Student: Here are a Cys-tRNA(Pro)/Cys-tRNA(Cys) deacylase from Alphaproteobacteria and a 90-residue minibinder.

Target: MSKRTPATSAMDKAKKPFELLEYQYDPNAASIGLHAAQSMGLPPSQVFKTLMVTAGDEAMIAVVPSDHELNLKALAHATDKKSVQMMAVHDAERLSGYKVGGISPLGQKKRLRTTFDQSALLLPFIVVNGGQRGLQIKAAPLDLIEATGAIVASIATK

Starting design: DLEEVKRRLRRIAERAMRQIRRATTRREIRRIVARAMDEIFRIVYREQRRARRRKRRGPYRRLLRLYKFMRELFAELEEAAAKKEEEAEE

Folding the sequences together gives this model.
Amino acid sequence: MSKRTPATSAMDKAKKPFELLEYQYDPNAASIGLHAAQSMGLPPSQVFKTLMVTAGDEAMIAVVPSDHELNLKALAHATDKKSVQMMAVHDAERLSGYKVGGISPLGQKKRLRTTFDQSALLLPFIVVNGGQRGLQIKAAPLDLIEATGAIVASIATK
Amino acid sequence: DLEEVKRRLRRIAERAMRQIRRATTRREIRRIVARAMDEIFRIVYREQRRARRRKRRGPYRRLLRLYKFMRELFAELEEAAAKKEEEAEE
């Protein structure tokens, strides 16, 4: 298995330190992010899932804790959009260059507007997908935010 | 101006730390911290949104520095809360 993905390359290019964590990917898990957190022995609040959305013709990325859902109205407000909706799986894979279960906010084929949930700023580290199934990147939240050009907002619910 | 925003955030944190010193229960301490963090977030989001609305290219670096400052203030709030909670146990 290669330890290099577009996501790890993005962190290297940004000159940001990170760790790779591996877990056994389960394609039948009801929640990929919760399964990943459990497999790695990490709190679900520190393992963030990457969700792709659309607002009209614009594709965007939201990064929220695995034990929460994306608040689409909050994301629309934070990005000055009238509304946003979840992107279809096929479109998400095509646009990101990743496969479902391996979609990272890092190293996307095109730089997309990215928003992290504000809870990331309360944590010493967070974990995001590393760009392939079963691979995660652990890093400082500000380093991930900088590497993606992201902003933060209150976009997680529950 | 970044320094002016940072001074506003600092004042909120310092007020919260004074309130913590007078608090008598763990619940009260946690409520004070949560309220201060919410107020700090709201100010930063307003600055973030204003810059975006005006279509100015204020440097992203300034926003990152503001996020970093927020984290420093949150750490100070948590430290003050933990110290007060420890004193209450004595």

How does the binder sit?

Tutor: Its second and third helices cover a hydrophobic target patch including Leu121, Leu122, Leu142, Ile145, Ile151 and Val152, with the target's Asp80 and Glu146 nearby. All structures and effects here are computed, from comparisons of predicted interfaces, and none is measured. Mutations always refer to the binder, and the residues they touch belong to the target.

Student: Binder Arg52 forms a salt bridge with Asp80 and lies against Arg113, Leu64 touches Glu146, and Phe74 touches Leu122. Is R52Y+L64V+F74M predicted to be stickier?

Tutor: No, less sticky. Tyr52 hydrogen-bonds to Arg113 but gives up the salt bridge, while Val64 and Met74 keep their partners. The lost charge pair may be the cost.

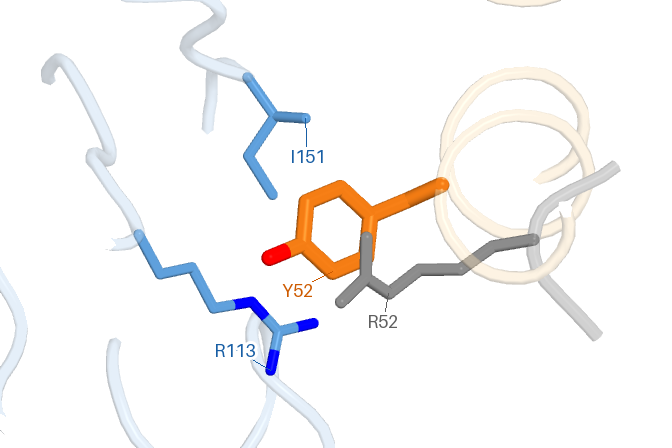
R52Y near target Arg113 and Ile151, with the old side chain (gray) overlaid on the new pose, the new one orange and target residues blue. The close-ups each come from a single predicted structure, whose polar contacts are dashed; the discussion ignores those that don't recur across predictions.

Student: R52I+L63N+L64D changes binder positions 52 and 64 again, plus Leu63, which grazes Ile151. Is predicted affinity better than the starting design's?

Tutor: No, far poorer, with no reliable placement on the target. Isoleucine cannot form a salt bridge, and Asp64 might repel target Glu146.

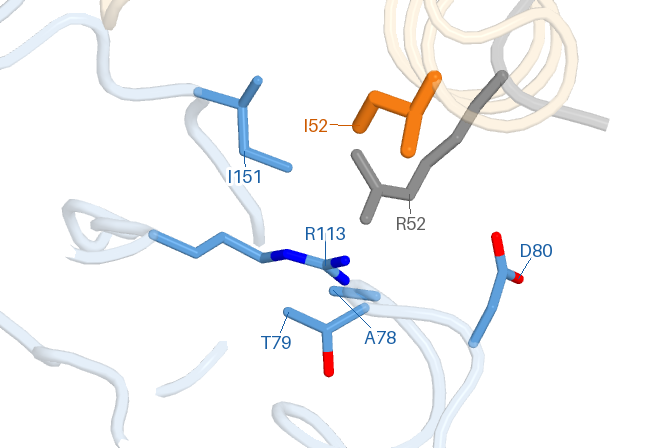
R52I laid onto the earlier pose, near target Asp80, Arg113 and Ile151.

Student: Binder Lys68 rests on Leu142, Phe74 on Leu122, and Ala80 has no steady partner. Does K68R+F74H+A80V reduce predicted affinity?

Tutor: No, affinity seems to increase, and this becomes the current lead. Arg68 and His74 keep the same partners, and Val80 stays clear. Elsewhere, binder Met37 reaches Leu122, Phe41 reaches Leu121, and Tyr45 trades packing against Gln118 for a hydrogen bond to Ser154's backbone. A snugger fit may explain the gain, but no single mutation can be credited.

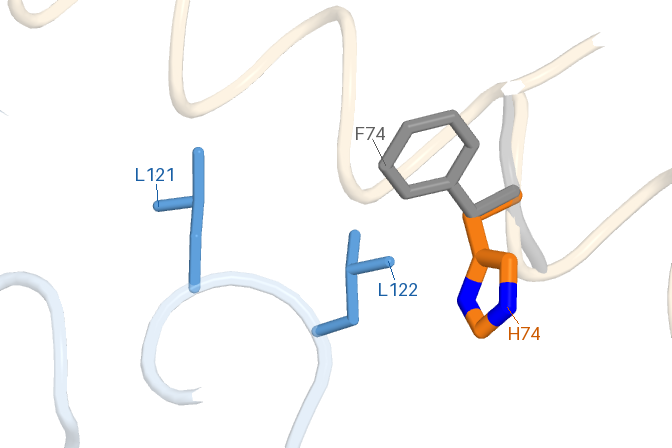
F74H beside target Leu121 and Leu122.

Student: Binder Gln48 lies on Ile151, and Tyr67 on Leu121, Leu142, Ile145 and Val152. Both hydrogen-bond to Val152's backbone. Is Q48M+L63M+Y67H, which also changes the marginal Leu63, a better predicted binder than the current lead?

Tutor: No, a far poorer one, with no convincing binding mode. Methionine cannot replace glutamine's hydrogen bond, and histidine probably lacks tyrosine's reach.

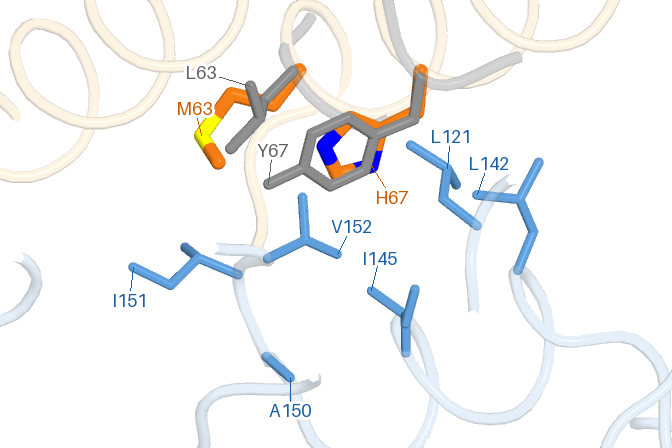
Y67H and L63M laid onto the earlier pose, near target Leu121, Ile145, Ile151 and Val152.

Student: Binder Phe41 covers Gln118, Leu121 and Leu122. Is F41E+L64F+Y67L, which also replaces Leu64 beside Glu146 and the central Tyr67, predicted to be deleterious?

Tutor: Yes, deleterious. The binder shifts: Glu41 hydrogen-bonds to His77, Phe64 moves to Leu121, and Leu67 touches only Val152. Removing two aromatic rings plausibly loosens its hold on the patch.

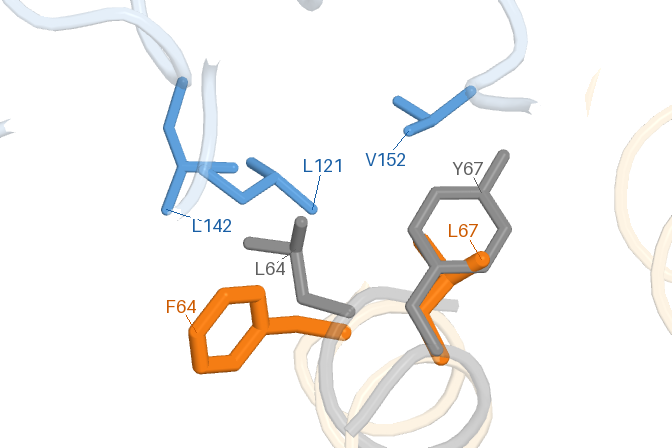
Y67L and L64F near target Leu121, Leu142 and Val152, with the old binder overlaid on the new pose.

Student: Binder Tyr60 lies on Gly149 and Ala150 and hydrogen-bonds to the backbones of Ile145 and Ala150. Arg57 has no steady partner, and Gln48 holds Val152. Would skipping Q48R+R57K+Y60W mean missing a better binder?

Tutor: No, predicted binding declines sharply, and the pose is uncertain. Tryptophan lacks tyrosine's hydroxyl, and arginine may be too long for glutamine's place.

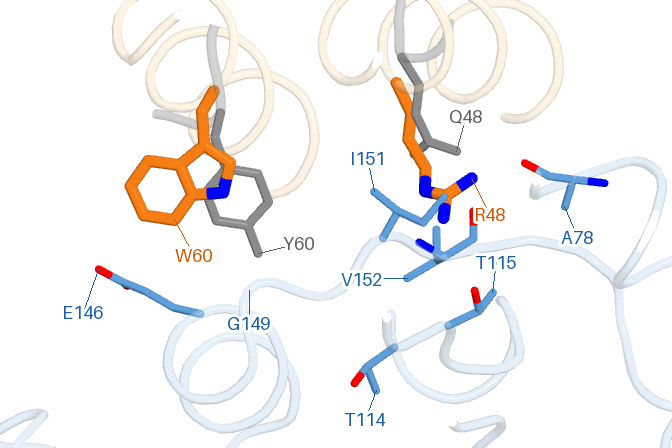
Y60W and Q48R laid onto the earlier pose, near target Gly149, Ile151 and Val152.

Student: Binder Tyr45 hydrogen-bonds to Gln118 and Ser154 and covers Val152 and Ala153. Arg71 bonds to the backbones of Leu121 and Leu123 and touches Leu121 and Leu142. With Phe41's ring altered too, is F41Y+Y45W+R71A predicted to be stickier?

Tutor: No, much less sticky. Tyr41 leaves both leucines, touching Gln118 and Val152. Trp45 lies on His77 and Ala153 without hydrogen bonds, and Ala71 hardly reaches Leu121. Losing both packing and polar anchors probably adds up.

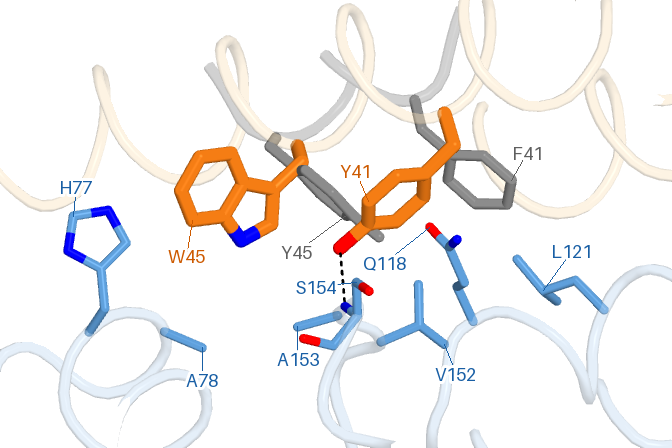
F41Y and Y45W near target His77, Gln118, Val152 and Ala153.

Student: Binder Tyr60, Tyr67 and Arg71 all hydrogen-bond to target backbone. Does Y60Q+Y67H+R71Q give better predicted affinity than the current lead?

Tutor: No, far poorer, and no trustworthy pose emerges. All three replacements can hydrogen-bond, but they are shorter, so polarity alone seems insufficient.

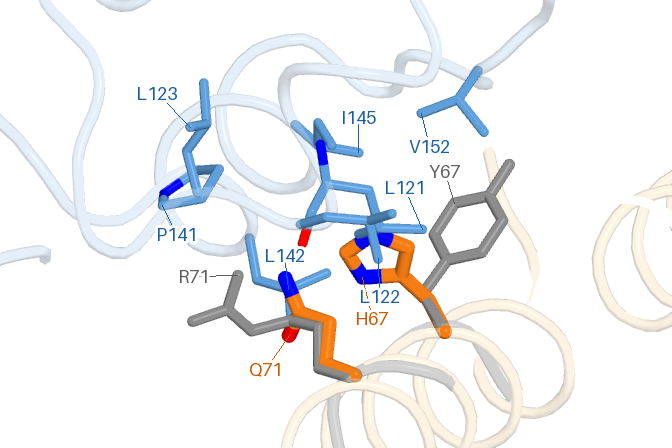
Y67H and R71Q laid onto the earlier pose, near target Leu121, Leu123, Leu142 and Val152.

Student: Binder Arg49 pairs with Asp80 and bonds to His77's backbone, Tyr67 fills the patch, and His74 touches Leu122. Does R49G+Y67L+H74N reduce predicted affinity?

Tutor: Yes, it seems to fall steeply. Gly49 has no steady contact, Leu67 keeps only Leu142 and Val152, and Asn74 just brushes Leu122. Binder Phe41 also leaves Leu121 and Leu122. The smaller side chains apparently leave the patch poorly covered.

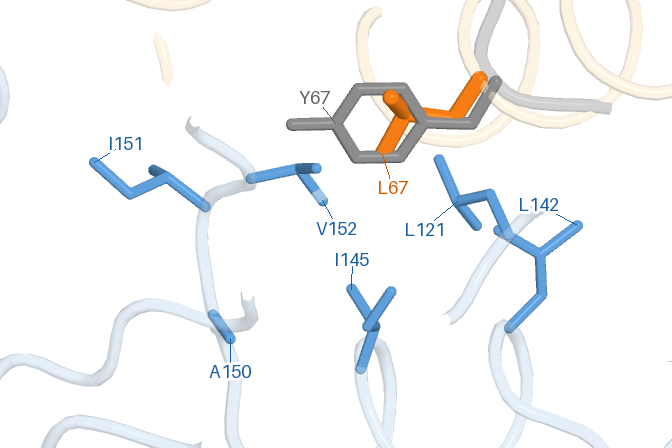
Y67L near target Leu121, Leu142, Ile145 and Val152.

Student: Binder Arg52 pairs with Asp80, Met70 touches Leu121, and Arg71 grips the backbone at Leu121 and Leu123. Is R52K+M70L+R71H a better predicted binder than the current lead?

Tutor: Yes, and it becomes the current lead. Lys52 keeps the salt bridge and adds a hydrogen bond to Ala78's backbone. Leu70 stays on Leu121, while His71 retains the Leu121 backbone bond and the Leu142 contact. Binder Arg61 gains a salt bridge with Glu146, though Arg49 loses its own and Met37 leaves Leu122. The new polar contacts may outweigh those losses.

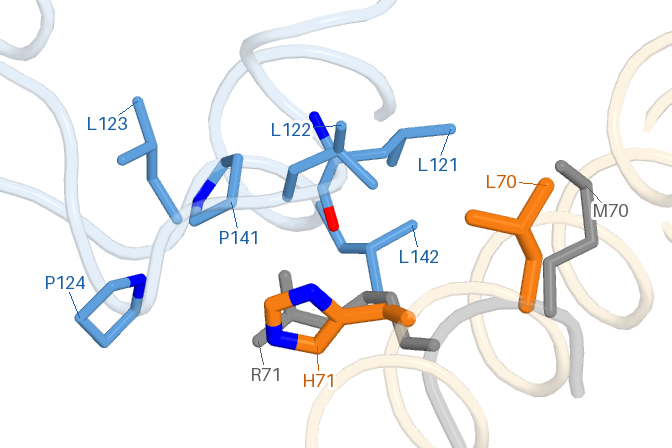
R71H and M70L near target Leu121, Leu123 and Leu142.

Student: Binder Met17 and Val33 have no steady target contact, whereas Gln48 holds Ile151 and Val152. Is M17R+V33I+Q48R predicted to be deleterious?

Tutor: Yes, severely, leaving no dependable pose. Q48R is the natural suspect, although the other mutations could disturb the binder's fold.

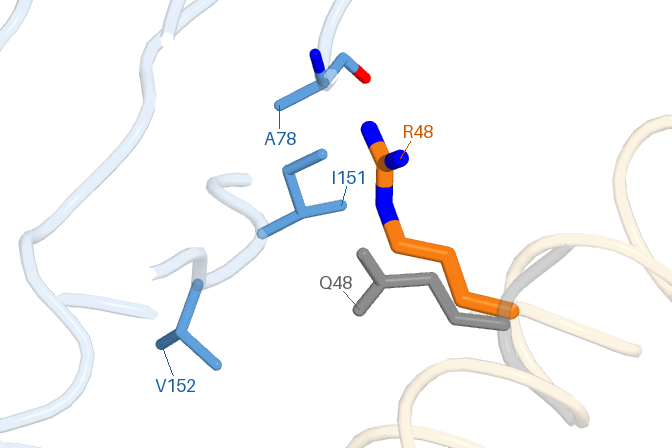
Q48R laid onto the earlier pose, near target Ala78, Ile151 and Val152.

Student: Binder Leu2, Glu4 and Leu9, in the first helix, lack steady target contacts. Would skipping L2I+E4R+L9Q mean missing a better binder?

Tutor: No, it is predicted to bind about the same, so it is not carried forward. The replacements also stay off the target, which probably explains the tolerance.

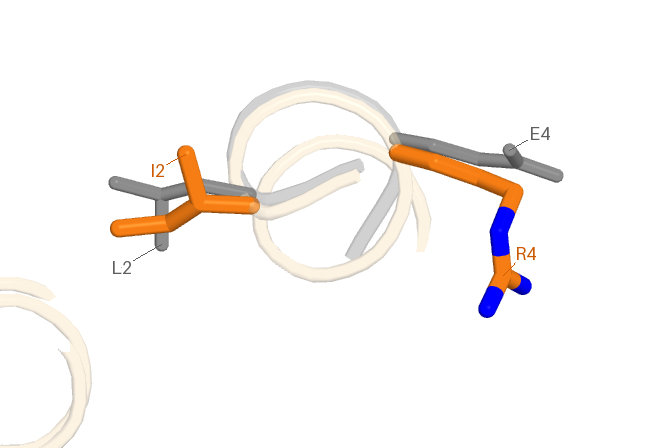
L2I and E4R, with no target residue close enough to draw.

Student: Binder Phe41 covers Leu121 and Leu122, Tyr45 bonds to Gln118, and Tyr60 to Ile145 and Ala150. Is F41L+Y45K+Y60R predicted to be stickier?

Tutor: No, much less sticky. Leu41 and Arg60 only skim the target, and Lys45 has no steady partner. Binder Arg68 takes over the Glu146 salt bridge, which seems a poor return for three aromatic rings.

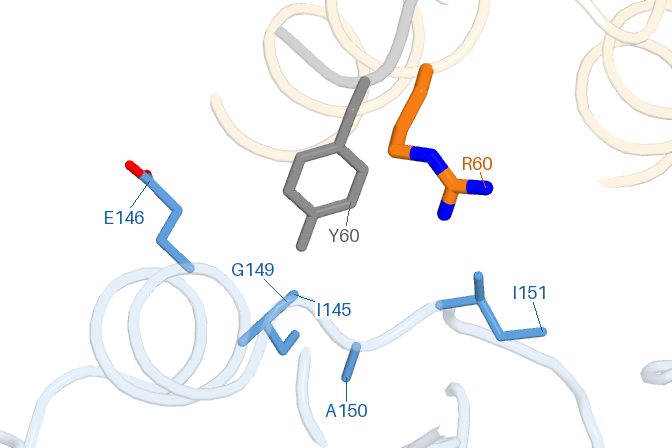
Y60R near target Ile145, Gly149, Ala150 and Ile151.

Student: In L9Q+Q48R+R57K, only binder Gln48 has steady partners, Ile151 and Val152. Is predicted affinity better than the current lead's?

Tutor: No, far poorer, with the binder's position unresolved. L9Q was tolerated earlier and R57K is conservative, so Q48R, which has accompanied this result before, is the likeliest cause.

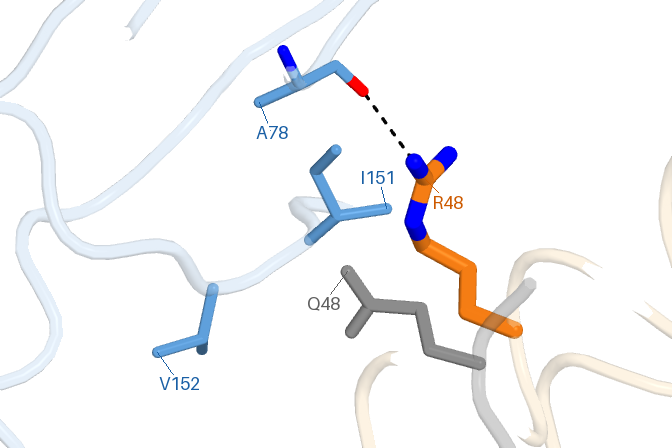
Q48R near target Ala78, Ile151 and Val152.

Student: Binder Tyr45 contacts Gln118, Val152 and Ala153, Leu64 touches Glu146, and Leu70 touches Leu121. Does Y45L+L64T+L70T reduce predicted affinity?

Tutor: Yes, it seems to drop sharply. Leu45 keeps only Val152, Thr64 stays on Glu146, and Thr70 loses Leu121. Two threonines may offer too little hydrophobic surface, and they favor helices less than leucine does.

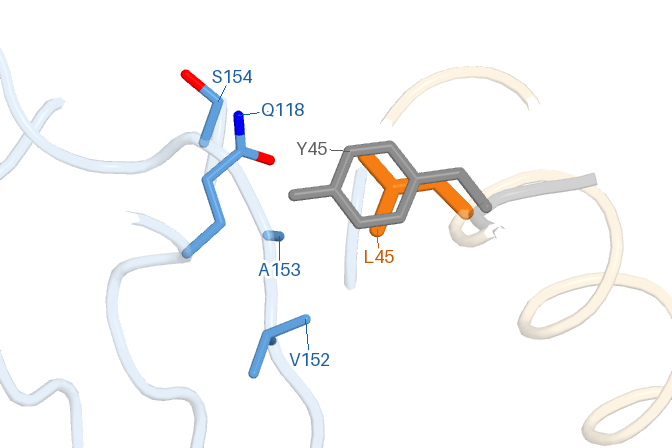
Y45L near target Gln118, Val152 and Ala153.

Student: Binder Arg61 pairs with Glu146, and Arg68 rests on Leu142. Is Y45R+R61G+R68Q, which also replaces Tyr45 beside Gln118, a better predicted binder than the current lead?

Tutor: No, they are on par, and the lead stays. Arg45 touches only Ala153, Gly61 loses the salt bridge, and Gln68 barely reaches Leu142. The contacts don't explain this tolerance, but it suggests that none of the three original side chains is indispensable.

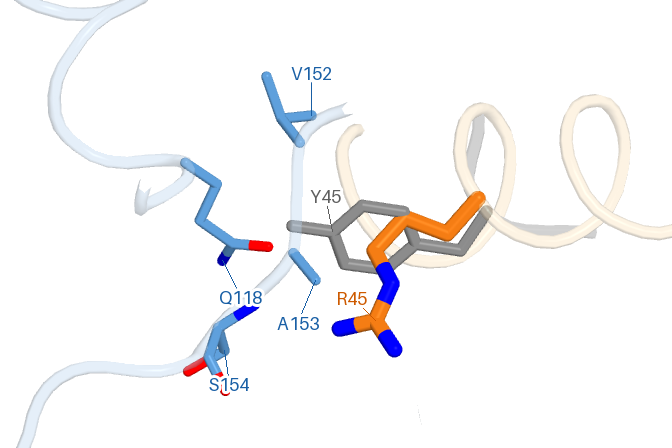
Y45R near target Gln118, Val152 and Ala153.

Student: Binder Phe41 covers Gln118, Leu121 and Leu122, Lys52 holds Ala78 and Asp80, and His74 touches Leu122. Is F41L+K52L+H74F predicted to be deleterious?

Tutor: Yes, strongly. Leu41 keeps only Gln118, and Leu52 trades its polar bonds for contact with Ile151. Phe74 touches both Leu121 and Leu122, apparently without making up the loss.

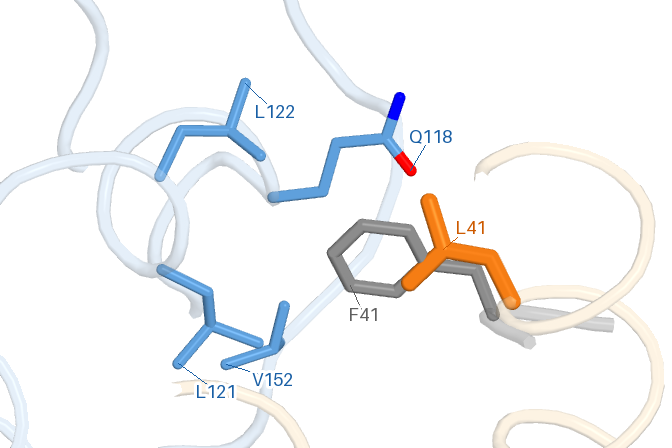
F41L near target Gln118, Leu121 and Leu122.

Student: Which design comes out best, and what does this target want?

Tutor: The best predicted binder, with a confidently modelled interface, adds K68R+F74H+A80V and R52K+M70L+R71H to the start.

Final design: DLEEVKRRLRRIAERAMRQIRRATTRREIRRIVARAMDEIFRIVYREQRRAKRRKRRGPYRRLLRLYRFLHELHAELEEVAAKKEEEAEE

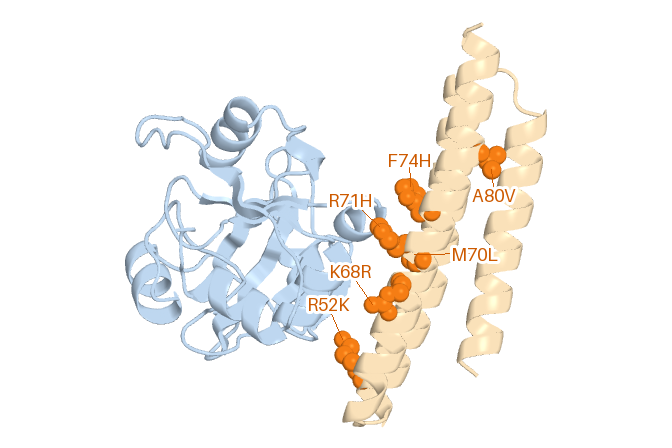
The final complex, with the target pale blue, the binder pale orange and side chains that differ from the start as orange spheres.

Tutor: Mutations came in threes, so each position's role is an inference. The predictions favor binder Phe41 and Tyr67 on the hydrophobic patch, with Leu70 and His74 beside target Leu121 and Leu122. They also favor side chains that reach exposed target backbone: Gln48 and Tyr67 to Val152, Tyr60 to Ile145 and Ala150, and histidine or arginine at 71 to Leu121. Binder position 52 does best with a positive charge facing target Asp80, and 64 with its leucine.

Binder positions 61 and 68 and the start of the first helix look more forgiving, and 45 accepts arginine as well as tyrosine. The predictions argue against replacing Gln48, especially with arginine, against swapping the aromatic rings at 41, 60 and 67, and against removing the charge at 52.